Designing a minibinder for a SnoaL-like protein

How does a small protein grip both an extended stretch of backbone and a helical surface where hydrophobic side chains sit among aspartates? That is the problem posed by this site on a SnoaL-like domain-containing protein from Streptomycetaceae.

Target sequence: MNRHDDTTIGLPGEVDLVTAAGVDHVRLVYDYLDAGDLDSCASLLHDGVVFELPGMPPVRGRTAVLRARLGHTPPRGRHEIDRVVAQNRCVVAAGRCVDPDAGGRELHFVDFFSITDDGMVRACTRYYHVAP

Starting binder, 93 residues: SNNENIKFRVRYYFDDNDRPSEVRMKPVGYDEFEPFKVKNHDDAREQLKAFIEEYVRKNADPDASEEEIEEIIKAILIQVMTKLRRLHAEARQ

Predicted complex (target, then binder):
Amino acid sequence: MNRHDDTTIGLPGEVDLVTAAGVDHVRLVYDYLDAGDLDSCASLLHDGVVFELPGMPPVRGRTAVLRARLGHTPPRGRHEIDRVVAQNRCVVAAGRCVDPDAGGRELHFVDFFSITDDGMVRACTRYYHVAP
Amino acid sequence: SNNENIKFRVRYYFDDNDRPSEVRMKPVGYDEFEPFKVKNHDDAREQLKAFIEEYVRKNADPDASEEEIEEIIKAILIQVMTKLRRLHAEARQ
Repeated sequence: MNRHDDTTIGLPGEVDLVTAAGVDHVRLVYDYLDAGDLDSCASLLHDGVVFELPGMPPVRGRTAVLRARLGHTPPRGRHEIDRVVAQNRCVVAAGRCVDPDAGGRELHFVDFFSITDDGMVRACTRYYHVAP
Repeated sequence: SNNENIKFRVRYYFDDNDRPSEVRMKPVGYDEFEPFKVKNHDDAREQLKAFIEEYVRKNADPDASEEEIEEIIKAILIQVMTKLRRLHAEARQ
């Protein structure tokens, strides 16, 4: 055991806990993808997760979604999230996917996430400013 | 109300590869932590949900509805798991 943290957890007050957790989880999806930690990324996805990309039929299920997600980012791309807006279990992340090995080419995107009542990613629709 | 007094102390442990390895939980006011050895985030969620549910069902307001009990369990579990994931991500930075 390398580390521990001691936290007290009780009922939240008037905050929308699920939406707030959704924001944290969405940011973690990008972090886990960038680190290549696909098992941790999958743990944030609902079993029936649906991913929608431009010009493609919907992709369903954790494994298929992760494969499609990796195939649509530039090789070795990293996510840089510029803005996150959230309300009512909807989380919208606007950012750029950057490939440092390809001269820093940027692909600007917006991801529209829906979050389950237990904080998991239920769906994601990806939009691009300029078609990849 | 009894629901407002439902609080847990939680300790998170990571192995030499910075993966979650153990979570210890106890209700506030208890002396001893219950240890849970965990294989991954999904396994952690399953074990911790069972522990939280057992305690909440025994200690929530006696007239709480099933829906109210389920919302308490969900709220506590979300917070526990979100913290575990955040600590995991921080450990790898």

The binder lays its first strand along the target's N-terminal segment and sets two helices against the neighboring surface. All structures and shifts in binding described here come from computation, and none has been checked by experiment. Each trial edits the working design, meaning the best so far, and is compared with it.

1. What does R86K do in the binder's second helix? Prediction: The modelled interaction gets stronger. Arginine forms a salt bridge with target D24, and lysine keeps that bridge while also resting against the aspartate. The shorter side chain may fit this spot more closely at no cost in charge. R86K enters the working design.

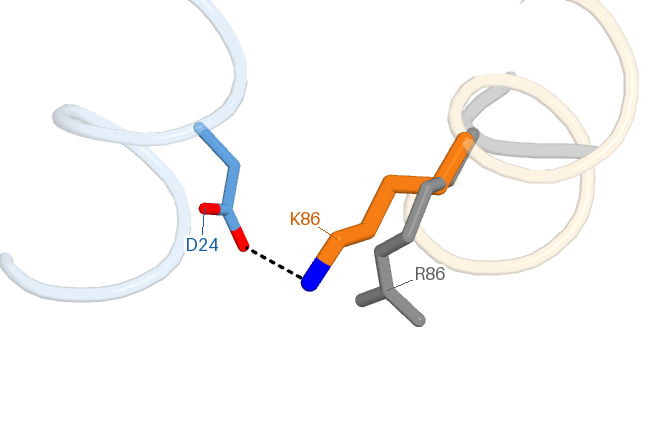
R86K beside target D24, with the old side chain in gray, the new one in orange and the target residue in blue. Throughout, dashed lines are the polar contacts of just the one model drawn; the text goes by what most predictions agree on, which may be fewer bonds.

2. What follows from L87A and H88A, further along that helix? Prediction: The calculation disfavors the pair, and both are dropped. Binder L87 lies against target H4 and D5, which alanine only grazes. Binder H88 touches and hydrogen-bonds to target Y32, whereas alanine finds no lasting partner. Either loss could be responsible.

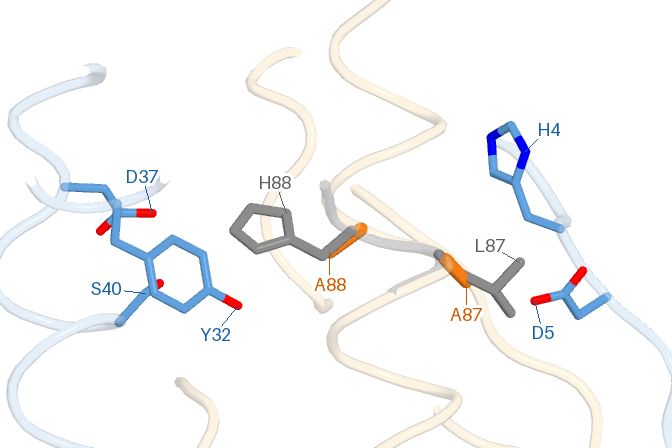
L87A and H88A with target H4, D5, Y32, D37 and S40.

3. Does D16E, in a binder loop, make a difference? Prediction: Modelled binding is about the same. The aspartate's hydrogen bond to the backbone of target M1 disappears, while binder K83 picks up contact with target T7. The lost bond seems minor or easily offset. The working design keeps aspartate.

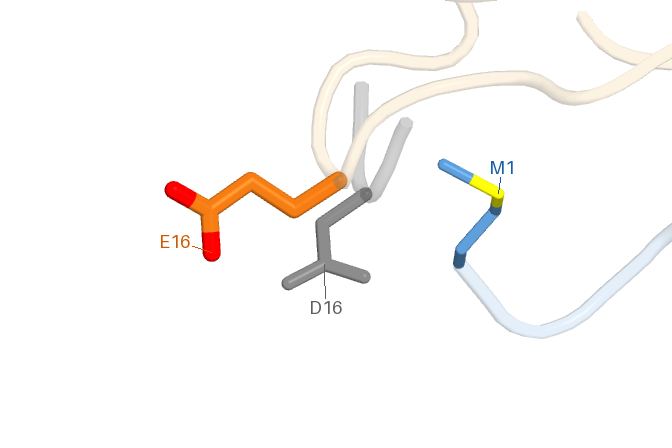
D16E near target M1.

4. How does H41F fare in the first helix? Prediction: The calculation has no real preference. Either ring sits against target S40 and S43, suggesting that histidine's polar atoms are not essential there. The edit is left behind.

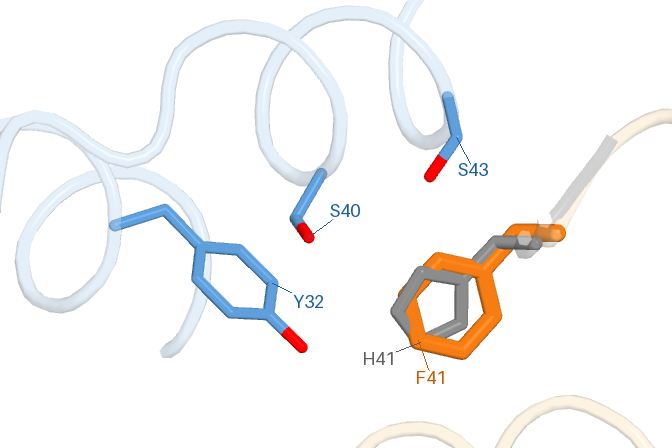
H41F with target Y32, S40 and S43.

5. What if I76V shortens a side chain in the second helix? Prediction: The modelled interaction hardly changes. Isoleucine only brushes target I9, and valine is similarly distant from target I9 and L11, so the position appears peripheral. Isoleucine stays.

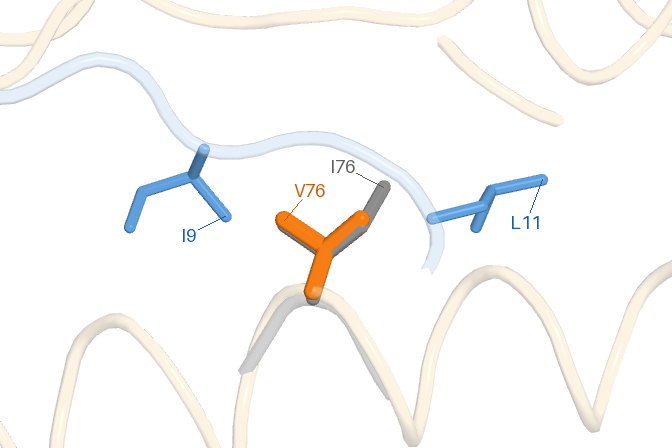
I76V near target I9 and L11.

6. What happens with K86R and R92L together in the second helix? Prediction: Computed binding stays roughly level, and neither edit is kept. Arginine at binder position 86 retains the salt bridge to target D24 but loses lysine's close fit. Leucine at binder position 92 leans on target Y32, as arginine does in the working design. Given trial 1, leucine might compensate for the reversal, but it is not tested alone.

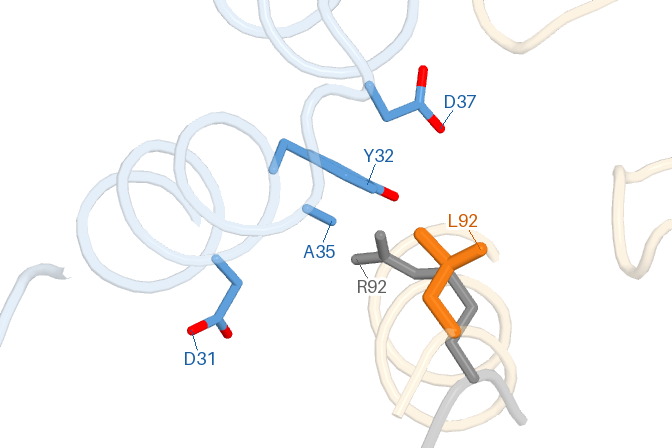
R92L with target D31, Y32, A35 and D37.

7. What comes of combining D16S in the loop with R45I in the first helix? Prediction: The modelled interaction gets weaker. Serine gives up the hydrogen bond to target M1, and isoleucine gives up the salt bridge to target D118. Strand pairing also shifts, with binder V10 bonding to target D6 instead of T7. Since trial 3 tolerates losing the M1 bond, R45I is a reasonable suspect, though this pair cannot establish that. Both are discarded.

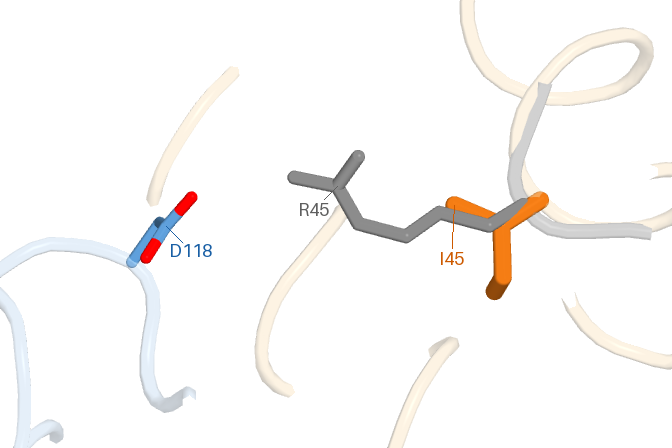
R45I near target D118.

8. How does the first strand respond to F8N? Prediction: The modelled interaction becomes far weaker, and phenylalanine is retained. Binder F8 makes a backbone hydrogen bond with target I9. With asparagine that bond vanishes, the binder shifts position, and neighboring contacts with target D6, T7 and T8 are lost. Asparagine has the same backbone groups, so the aromatic side chain probably helps hold the strand where it can pair.

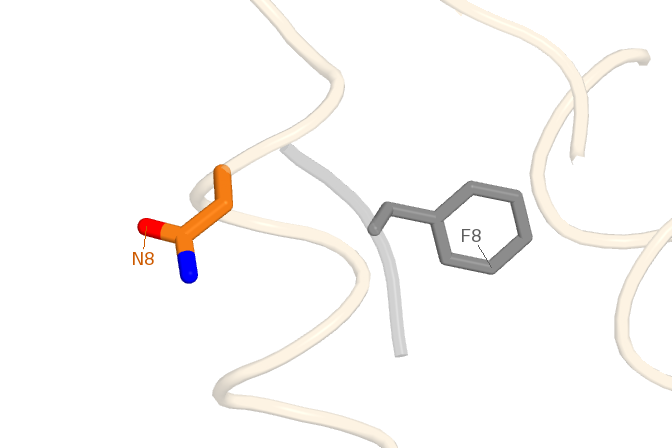
F8N, with the old binder overlaid on the new pose and no target residue close enough to draw.

9. What is the effect of R11K on the same strand? Prediction: It is neither favored nor disfavored by the calculation. Lysine still touches target D6 but lacks arginine's salt bridge to it, suggesting that this charge pair adds little. Arginine remains in place.

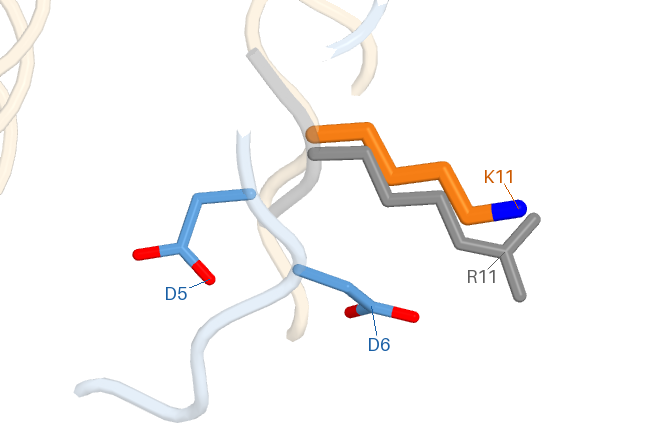
R11K with target D5 and D6.

10. What does K7W do in the loop just before that strand? Prediction: The calculation disfavors it, so lysine stays. Lysine skims target T8, I9 and G10, while tryptophan presses against them. The added contact does not explain the decline, and it shows that covering more surface is no guarantee of a predicted gain.

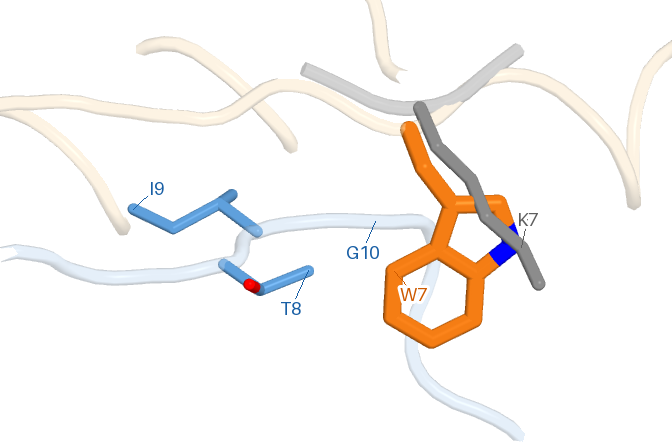
K7W alongside target T8, I9 and G10.

11. How does V80L play out in the second helix? Prediction: The modelled interaction weakens. Valine and leucine both contact target I9, and no lost contact accounts for the result. Perhaps the longer leucine fits less comfortably where the binder's helix meets the target's strand. The working design keeps valine.

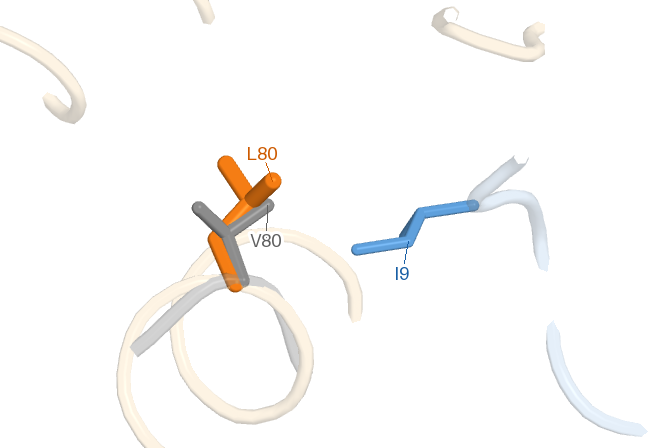
V80L beside target I9.

12. What about R9K in the first strand together with K74R in the second helix? Prediction: The pair is favored by the calculation, and both edits join the working design. Binder K9 keeps the hydrogen bond to target T8 but loses close packing there and the salt bridge to target D6. Binder R74 lies against target D117 and D118, in place of lysine's salt bridge to D117. A better fit against that acidic loop is plausible, but neither edit can be credited separately.

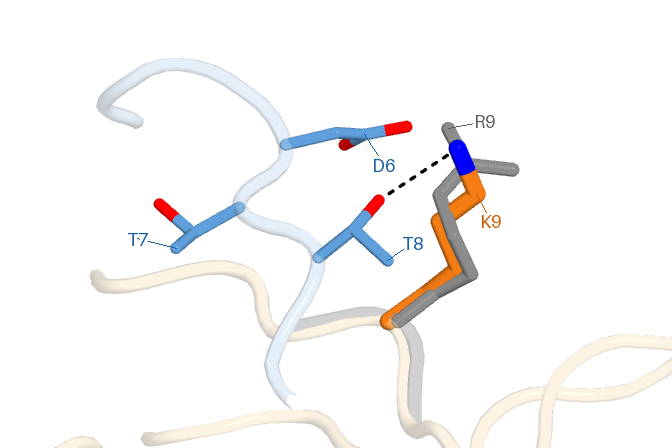
R9K with target D6, T7 and T8.

13. What results from I6E in the N-terminal loop plus R45Y in the first helix? Prediction: Modelled binding gets weaker, and the pair is set aside. Glutamate contacts target T8, where isoleucine only grazes target I9, G10 and L11, and nearby binder residues gain backbone hydrogen bonds. Tyrosine replaces the salt bridge to target D118 with a hydrogen bond. As in trial 7, removing binder R45 accompanies a decline, but a second edit again clouds the cause.

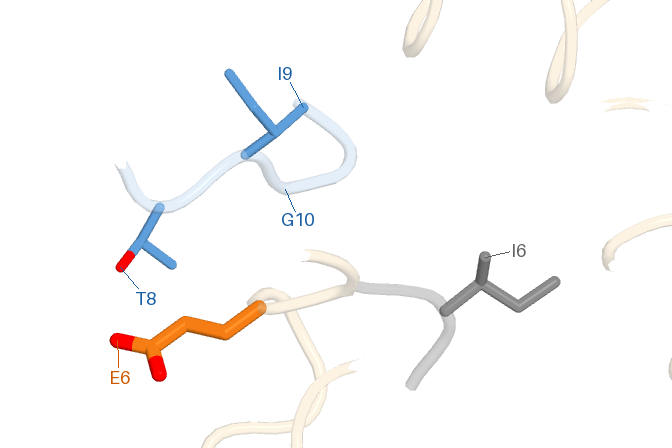
I6E with target T8, I9 and G10, the old binder overlaid on the new pose.

14. Where do N3S near the N-terminus and Q79I in the second helix lead? Prediction: The computed interaction is essentially unchanged. Serine, like asparagine, scarcely reaches target L11. Isoleucine keeps glutamine's contacts with target I9 and L17 and adds target P12, but loses the hydrogen bond to the backbone of target G10. Nonpolar contact may balance the missing bond. Neither edit is carried forward.

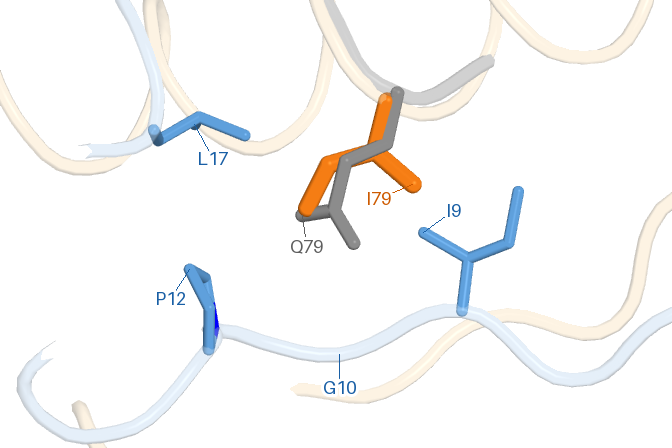
Q79I with target I9, G10, P12 and L17.

15. How does R85F in the second helix compare? Prediction: The modelled interaction strengthens, and the edit is adopted. Arginine lies against target L28 and L44 and hydrogen-bonds to target S43. Phenylalanine gives up the S43 bonds and nestles among target L28, Y32, S43 and L44, while the backbone hydrogen bond to Y32 persists. A ring likely suits this largely hydrophobic patch better than a charged group. Binder R45 also trades its salt bridge to target D118 for a hydrogen bond to the backbone of target S43.

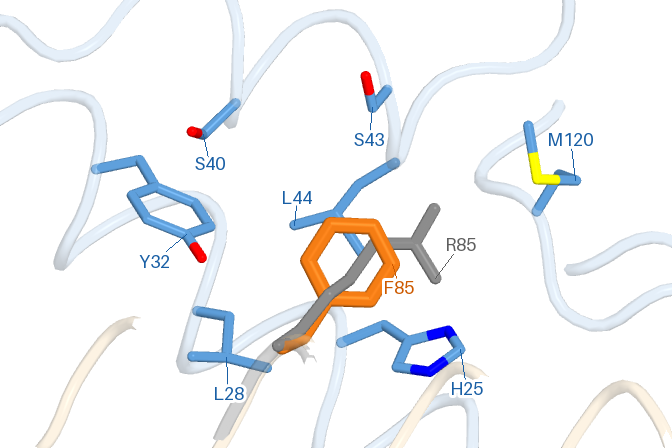
R85F among target H25, L28, Y32, S40, S43, L44 and M120.

16. What does R11P do to the first strand? Prediction: The calculation finds little difference. Proline loses the salt bridge to target D6 and only brushes target R3, H4 and D5, while binder V10 loses its backbone bond to target T7. Removing a positive charge near target R3 may offset these losses, and trial 9 also suggests that the bridge is dispensable. The edit is not kept.

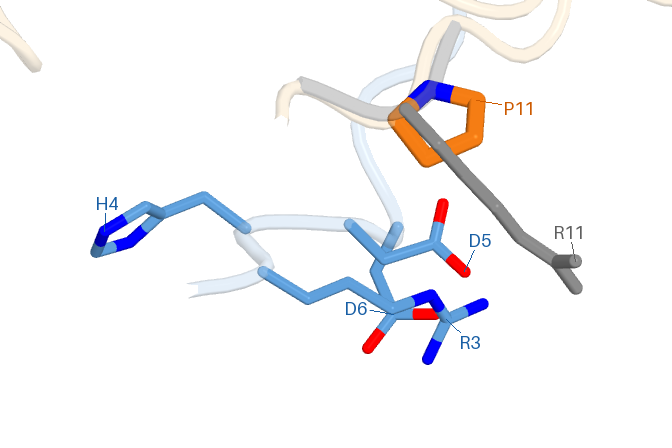
R11P with target R3, H4, D5 and D6.

The best design overall comes from trial 15 and carries R9K, K74R, R85F and R86K. Its modelled interaction is far stronger than that of the starting binder, and its interface is predicted with confidence.

Final binder: SNNENIKFKVRYYFDDNDRPSEVRMKPVGYDEFEPFKVKNHDDAREQLKAFIEEYVRKNADPDASEEEIEEIIRAILIQVMTKLFKLHAEARQ

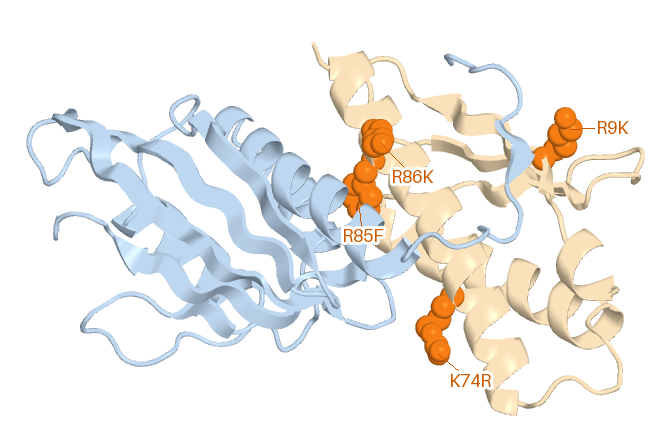
The whole final complex, with the target in pale blue, the binder in pale orange and side chains that differ from the start as orange spheres.

The predictions favor a binder that pairs its first strand with the target's N-terminal segment, through the backbones of binder F8, V10, Y12 and F14. Phenylalanine at position 8 appears to support that pairing, while salt bridges to target D6 seem expendable.

On the binder's second helix, they favor an aromatic ring at 85 for the patch around target L28, Y32 and L44, lysine at 86 for target D24, and compact valine at 80 against target I9. Binder K9 and R74 are favored as a pair. Binder L87 and H88 are worth keeping together, and probably R45 too, although none is tested alone. Binder positions 11, 41 and 76 tolerate the replacements tried.

The edits to avoid, by these predictions, are F8N above all, then added bulk as in K7W or V80L, and trimming binder positions 87 and 88 together to alanine.